# Reviewing a minibinder against a Deltaproteobacteria coiled-coil protein

The starting design was an 85-residue minibinder that laid two helices along its target, a coiled coil domain-containing protein from unclassified Deltaproteobacteria. All structures and binding outcomes here were predicted by computation, and none was measured in an assay.

Target sequence: MDEKVVYLEKMQAQVKDWSAKIDALIVKADKAAVQKKARYQEQIRTLQAKKKIAEERLQILRTAGEGAWHDAKEAMEKISGDIRGAFDKFLHGEEDKGI

Starting design: DEERRERLREIEREIRDIQEELEEGLNRFMLAIADDDDDDDDDDDDDDDDDDDDEIEQIAEELNRAMDRFERLLDELLEFMSEAS

In silico complex, binder last:
């Protein structure tokens, strides 16, 4: 097994662990006092977006193989932009309702 | 080579550091949310602003920095893999 695959597996395990903890944070934030709930949820949703980017980047790297590293780099940039754009639209769309 | 092994050791060290930062930060975030009514006790003095959000914001900033480092570490690993082949 290549050295790089070992590190990708370690990073994948970290993301899986964080995902479970972030999901628990969402549940806790949903039960928080109304005055603080929205702020907690915004912070947690930001973490979810970054976690999603990490998950997608790791998947691209794991499936790219040796001959496709250039394409993997482009795909990682694209997916990061797509997820970040969707997150920004979610934040601004909810604030601007009606647009 | 020895230079490549040094880079891998640095990457592995950073992976471990990031894991520890995220574990601790997520744990602190969970505790802060669970204890959001602790602020009404009788603390005093230093918190004249009365903005508990500073603690949550600081934890969130630490988590975001660690996740940004994780993303950059993935880019570094990709560059390393490109050089290895």
């Amino acid at each position: 097994m290549d050295e790089k695959v070992v590190y990708l597996e370690k990073m994948q395990a970290q993301v899986k662990d964080w995902s479970a903890k972030i999901d628990a944070l969402i549940v806790k934030a949903d039960k928080a006092a109304v005055q603080k709930k929205a702020r907690y949820q915004e912070q947690i949703r930001t973490l979810q977006a970054k976690k999603k980017i990490a998950e997608e980047r790791l998947q691209i790297l794991r499936t790219a193989g040796e001959g496709a590293w250039h394409d993997a780099k482009e795909a990682m940039e694209k997916i990061s932009g797509d997820i970040r754009g969707a997150f920004d639209k979610f934040l601004h769309g909810e604030e601007d309702k009606g647009i | 080579d020895e230079e490549r092994r040094e880079r891998l050791r640095e990457i592995e060290r950073e992976i471990r550091d990031i894991q520890e930062e995220l574990e601790e930060g997520l744990n602190r975030f969970m505790l802060a949310i669970a204890d959001d009514d602790d602020d009404d006790d009788d603390d005093d003095d230093d918190d004249d602003d009365d903005d508990d959000d500073d603690e949550i914001e600081q934890i969130a900033e630490e988590l975001n920095r660690a996740m940004d480092r994780f993303e950059r570490l993935l880019d570094e690993l990709l560059e390393f893999m490109s050089e290895a082949s």

The binder's first helix ran from target Tyr7 past Trp18 and Leu25 to Tyr40. Its second returned along target Leu47, Leu58 and Trp69, with acidic side chains pairing with basic target residues. Each variant was built on and compared with the template, the best design up to that point.

## I33Y, D53E and N64E

These edits were predicted to impair binding severely. Binder Ile33 had rested against target Lys28, Ala29 and Tyr40, Asp53 had paired with target Arg39, and Asn64 had touched target Lys50. Tyrosine may have been too bulky, but no reliable pose emerged to show it.

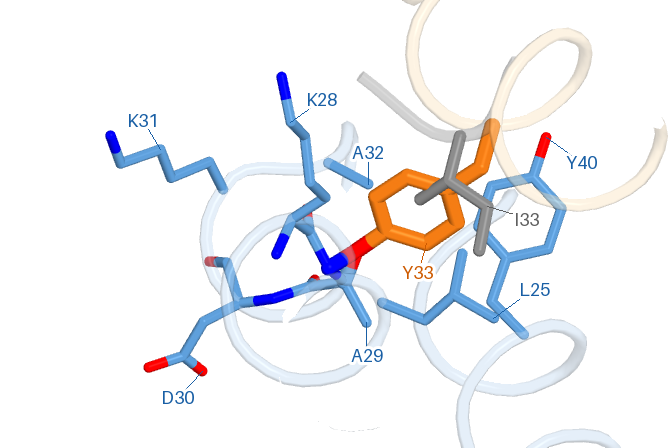
I33Y is shown with the old side chain gray, the new one orange, and target residues, including Lys28, Ala29 and Tyr40, blue. Each close-up shows one of several predicted models, with close polar atoms joined by dashes; the discussion ignores those that don't recur across predictions.

## I15L, R16Y and F29I

The modelled interaction became much weaker. Binder Ile15 had contacted target Tyr7, Met11 and Gln14, while Arg16 only grazed the target. Shrinking binder Phe29 may have loosened its packing on target Leu25, Ile44 and Leu47, although the variant could not be placed confidently.

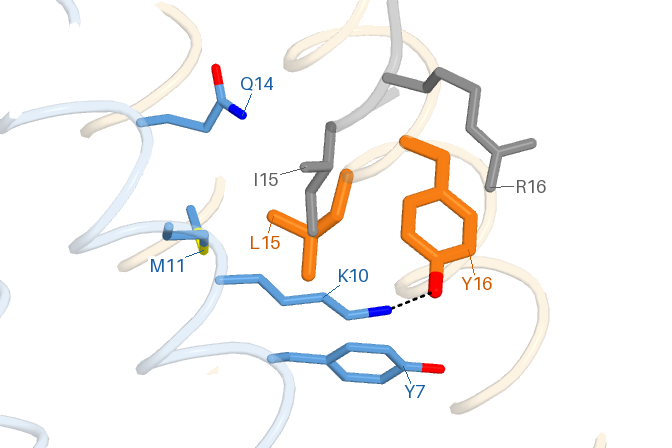
I15L and R16Y appear beside target Tyr7, Met11 and Gln14.

## L8Y, E23D and I33A

This variant was predicted to bind far worse. Binder Leu8 had lain against target Glu3 and Tyr7, and Glu23 had paired with target Lys21. Alanine at binder position 33 probably covered less of target Tyr40, but the pose was uncertain.

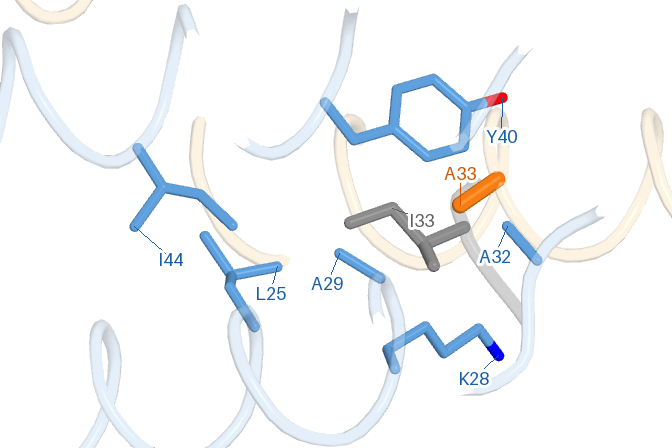
I33A is shown among target Lys28, Ala29 and Tyr40.

## Q19H, L63F and L73M

Together these greatly weakened the modelled interaction. Binder Gln19, Leu63 and Leu73 had met target Gln14, Leu47 and Met11, respectively. The new rings may have fitted poorly, though without a dependable pose the cause remained open.

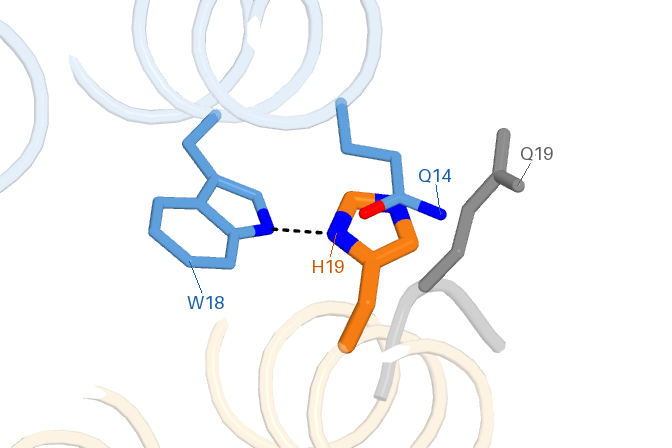
Q19H appears with target Gln14 and Trp18.

## L22I and M30L

Predicted binding was essentially unchanged, and the template stayed. Binder Ile22 still met target Trp18, while Leu30 kept target Ala24 and Leu25 and exchanged Lys28 for Lys21. Similar hydrophobic side chains seemed to serve about equally here.

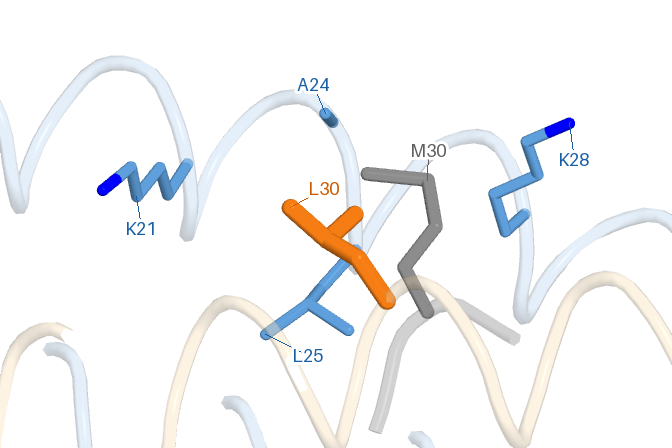
M30L is shown against target Lys21, Ala24, Leu25 and Lys28.

## L8H and L74W

The pair was predicted to impair binding sharply. Binder Leu74 had nestled among target Met11, Arg57, Leu58 and Leu61, where tryptophan was plausibly too large. With no trustworthy pose, that could not be separated from replacing binder Leu8 beside target Tyr7.

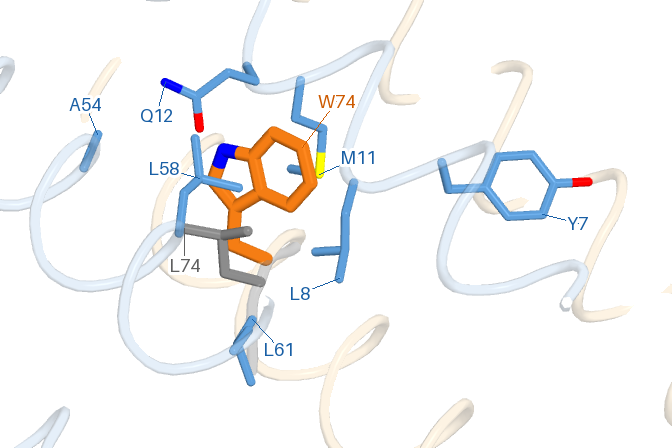
L74W is shown near target Met11, Leu58 and Leu61, with the variant laid onto the template's pose.

## D36L, F70L and E71A

Much worse binding was predicted. Binder Phe70 had spanned target Met11, Val15, Trp18, Ala54 and Leu58, a patch that leucine might fill less well. The other edits removed the acids beside target Lys36 and Arg84. The variant's placement was unresolved, leaving any of these losses a possible cause.

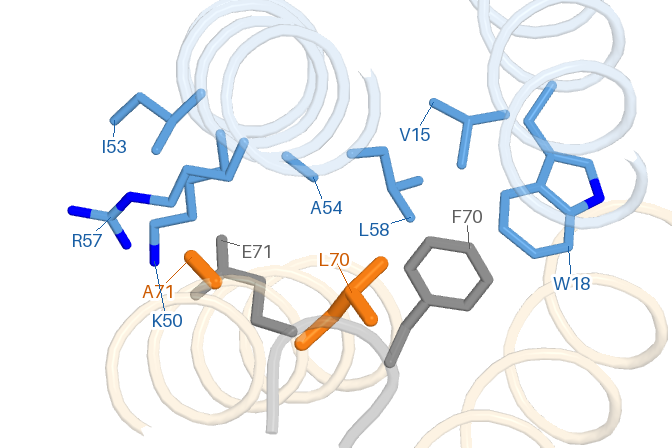
F70L and E71A appear with target Trp18, Ile53, Ala54 and Leu58.

## E23H, I56M and L63W

Here the modelled interaction weakened greatly. Histidine removed the negative charge facing target Lys21, methionine replaced a branched side chain on target Tyr40, and tryptophan added bulk where leucine had met target Leu47. Crowding was plausible, but no convincing pose was obtained.

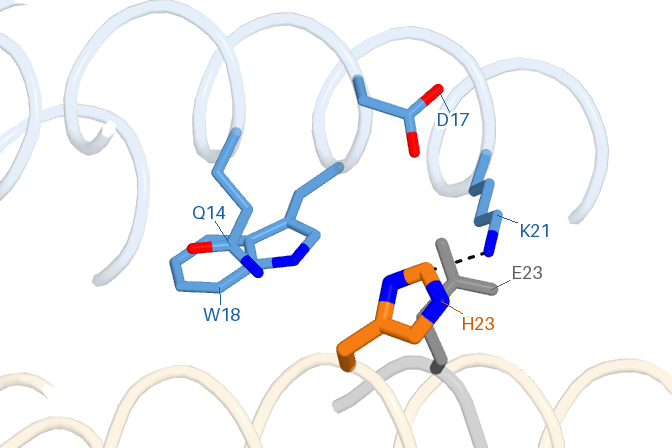
E23H is shown near target Asp17, Trp18 and Lys21.

## E23D and I33V

This variant was predicted to bind worse. Binder Asp23 kept the salt bridge to target Lys21 and avoided the like charge of target Asp17. Binder Val33, however, no longer reached target Ala29, suggesting that lost packing outweighed any electrostatic relief.

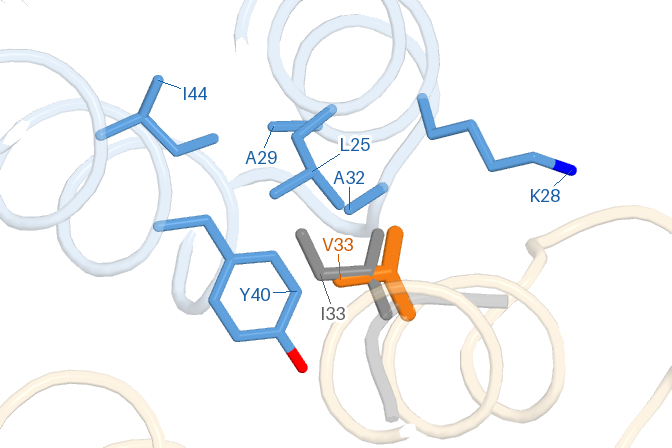
I33V appears beside target Lys28, Ala29 and Tyr40.

## E23T, A34S and M67F

These edits were predicted to improve binding, and all entered the template. Binder Thr23 gave up the salt bridge to target Lys21, but removed the like charge near Asp17 and hydrogen-bonded to target Gln14 and Trp18. Binder Ser34 formed a hydrogen bond with target Lys28, which alanine had only brushed.

Binder Phe67 retained methionine's contacts with target Trp18, Leu47 and Lys50 and added Lys51. Its ring probably suited the tryptophan and the lysines' hydrocarbon stems, although no edit's share was isolated.

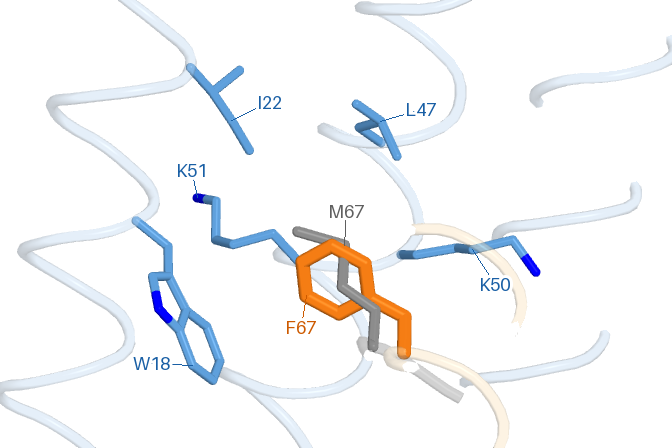
M67F is shown among target Trp18, Leu47, Lys50 and Lys51.

## D37V, I56V and M81Y

The modelled interaction grew stronger, making this variant the template. Binder Asp37 had scarcely reached target Ala32, whereas Val37 lay against target Lys28 and Lys31, plausibly extending the nonpolar interface. Binder Val56 stayed on target Tyr40 and Tyr81 on target Lys4 and Trp69, so their contacts revealed no clear advantage.

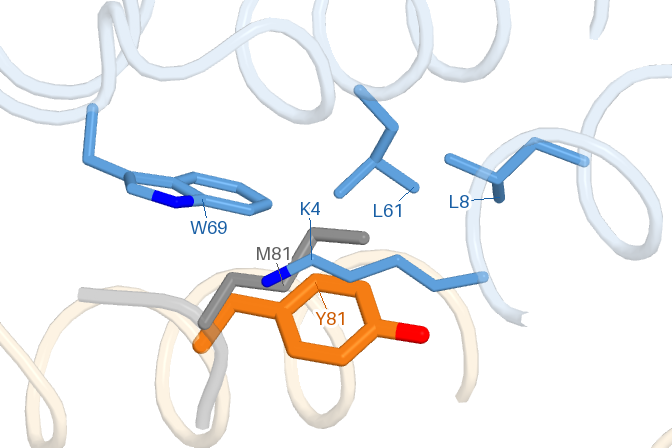
M81Y appears with target Lys4, Leu8, Leu61 and Trp69.

## T23E, E57Q and F67Y

The combination was predicted to impair binding. Binder Glu23 regained target Lys21 but lost threonine's hydrogen bonds and again approached target Asp17, a likely cost. Binder Tyr67 kept phenylalanine's partners, though its hydroxyl may have suited them less. Binder position 57 remained peripheral.

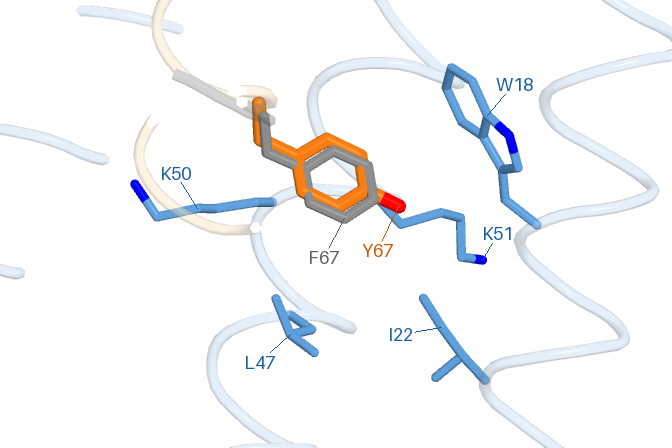
F67Y is shown against target Trp18, Leu47, Lys50 and Lys51.

## L22I, T23L and D53Y

Predicted binding held about level, and the edits were not kept. Binder Ile22 stayed on target Trp18, while Leu23 traded hydrogen bonds for packing on target Lys21. Binder Tyr53 lost the salt bridge to target Arg39 but leaned on target Lys36. New packing may have offset the polar losses.

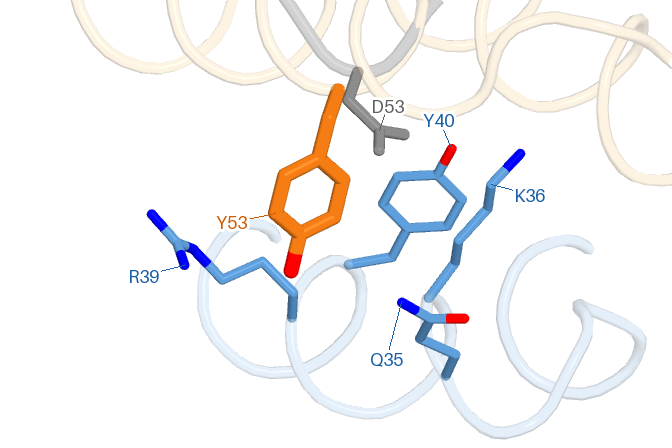
D53Y appears near target Lys36, Arg39 and Tyr40.

## I15Y, I33L and Y81N

The modelled interaction was about as strong as before, leaving the template unchanged. Binder Tyr15 added target Tyr7, Leu33 added target Leu25, and Asn81 still touched target Lys4 and Trp69. Losses elsewhere, including binder Leu74's contact with target Met11, may have cancelled the gains.

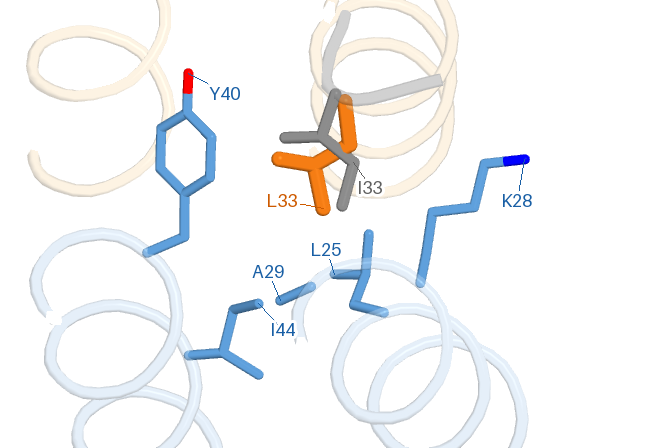
I33L is shown with target Leu25, Lys28, Ala29 and Tyr40.

## L63E and L74F

This variant was predicted to bind far worse. Binder Glu63 remained against target Leu47, putting a charge on a nonpolar surface, probably at a cost in lost hydration. Binder Phe74 kept most of leucine's partners but lost target Ala54, perhaps because the rigid ring fitted less well.

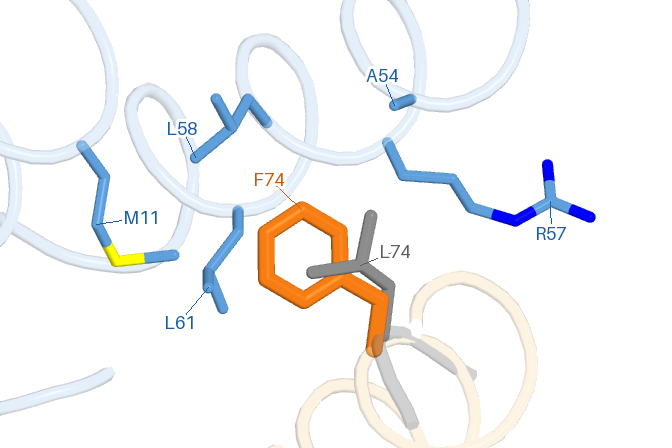
L74F is shown near target Met11, Ala54 and Leu58, with the old binder laid onto the new pose.

## E12K and I33L

The pair was predicted to improve binding and was carried forward. Binder Lys12 stayed on target Tyr7 and gained a salt bridge to target Glu3. Binder Leu33 kept isoleucine's partners, while nearby Asp38 paired with target Lys28. Better charge pairing was a plausible explanation, though neither edit was tested alone.

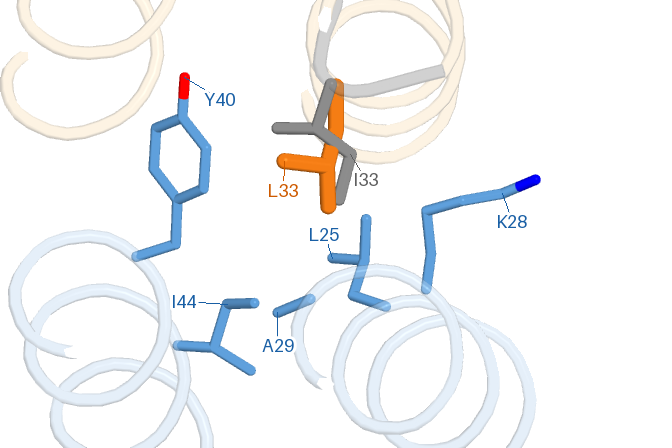
I33L appears among target Leu25, Lys28, Ala29 and Tyr40.

## The design carrying E12K, E23T, I33L, A34S, D37V, I56V, M67F and M81Y

This was the best design overall, predicted to bind far better than the start, with a confidently modelled interface.

Final design: DEERRERLREIKREIRDIQEELTEGLNRFMLALSDDVDDDDDDDDDDDDDDDDDEVEQIAEELNRAFDRFERLLDELLEFYSEAS

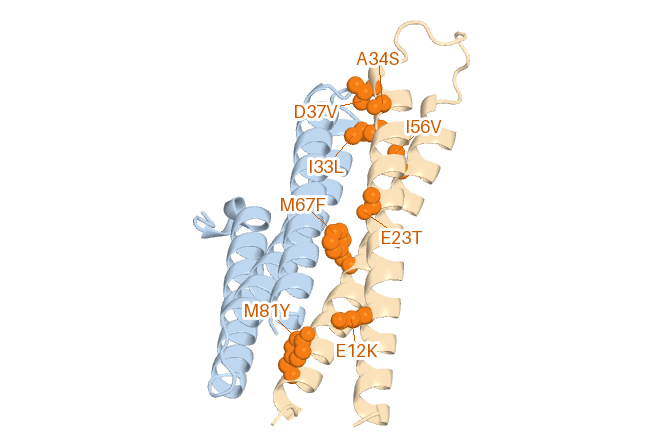
The final complex is shown with the target pale blue, the binder pale orange, and side chains that differ from the start as orange spheres.

## What this target wants

The predictions favored a long hydrophobic face. Binder positions 22, 26, 67 and 70 surrounded target Trp18, with aliphatic side chains at the first two and phenylalanine at the others. Binder Phe29, Leu63, Leu74 and Leu78 continued that face, with leucine or isoleucine at 33 against target Tyr40 and valine at 37 against target Lys28 and Lys31.

Along the edges, they favored an uncharged residue such as threonine at binder position 23, lysine at 12 facing target Glu3, and acids at 68, 71 and 75 facing target Lys50, Arg84 and Arg57.

Predicted binding suffered in variants with aromatics at binder position 63 or 74, an acid at 63, smaller side chains at 29, 33 or 70, tyrosine at 33, or glutamate restored at 23. These are the changes to avoid, provisionally, since each came with other edits.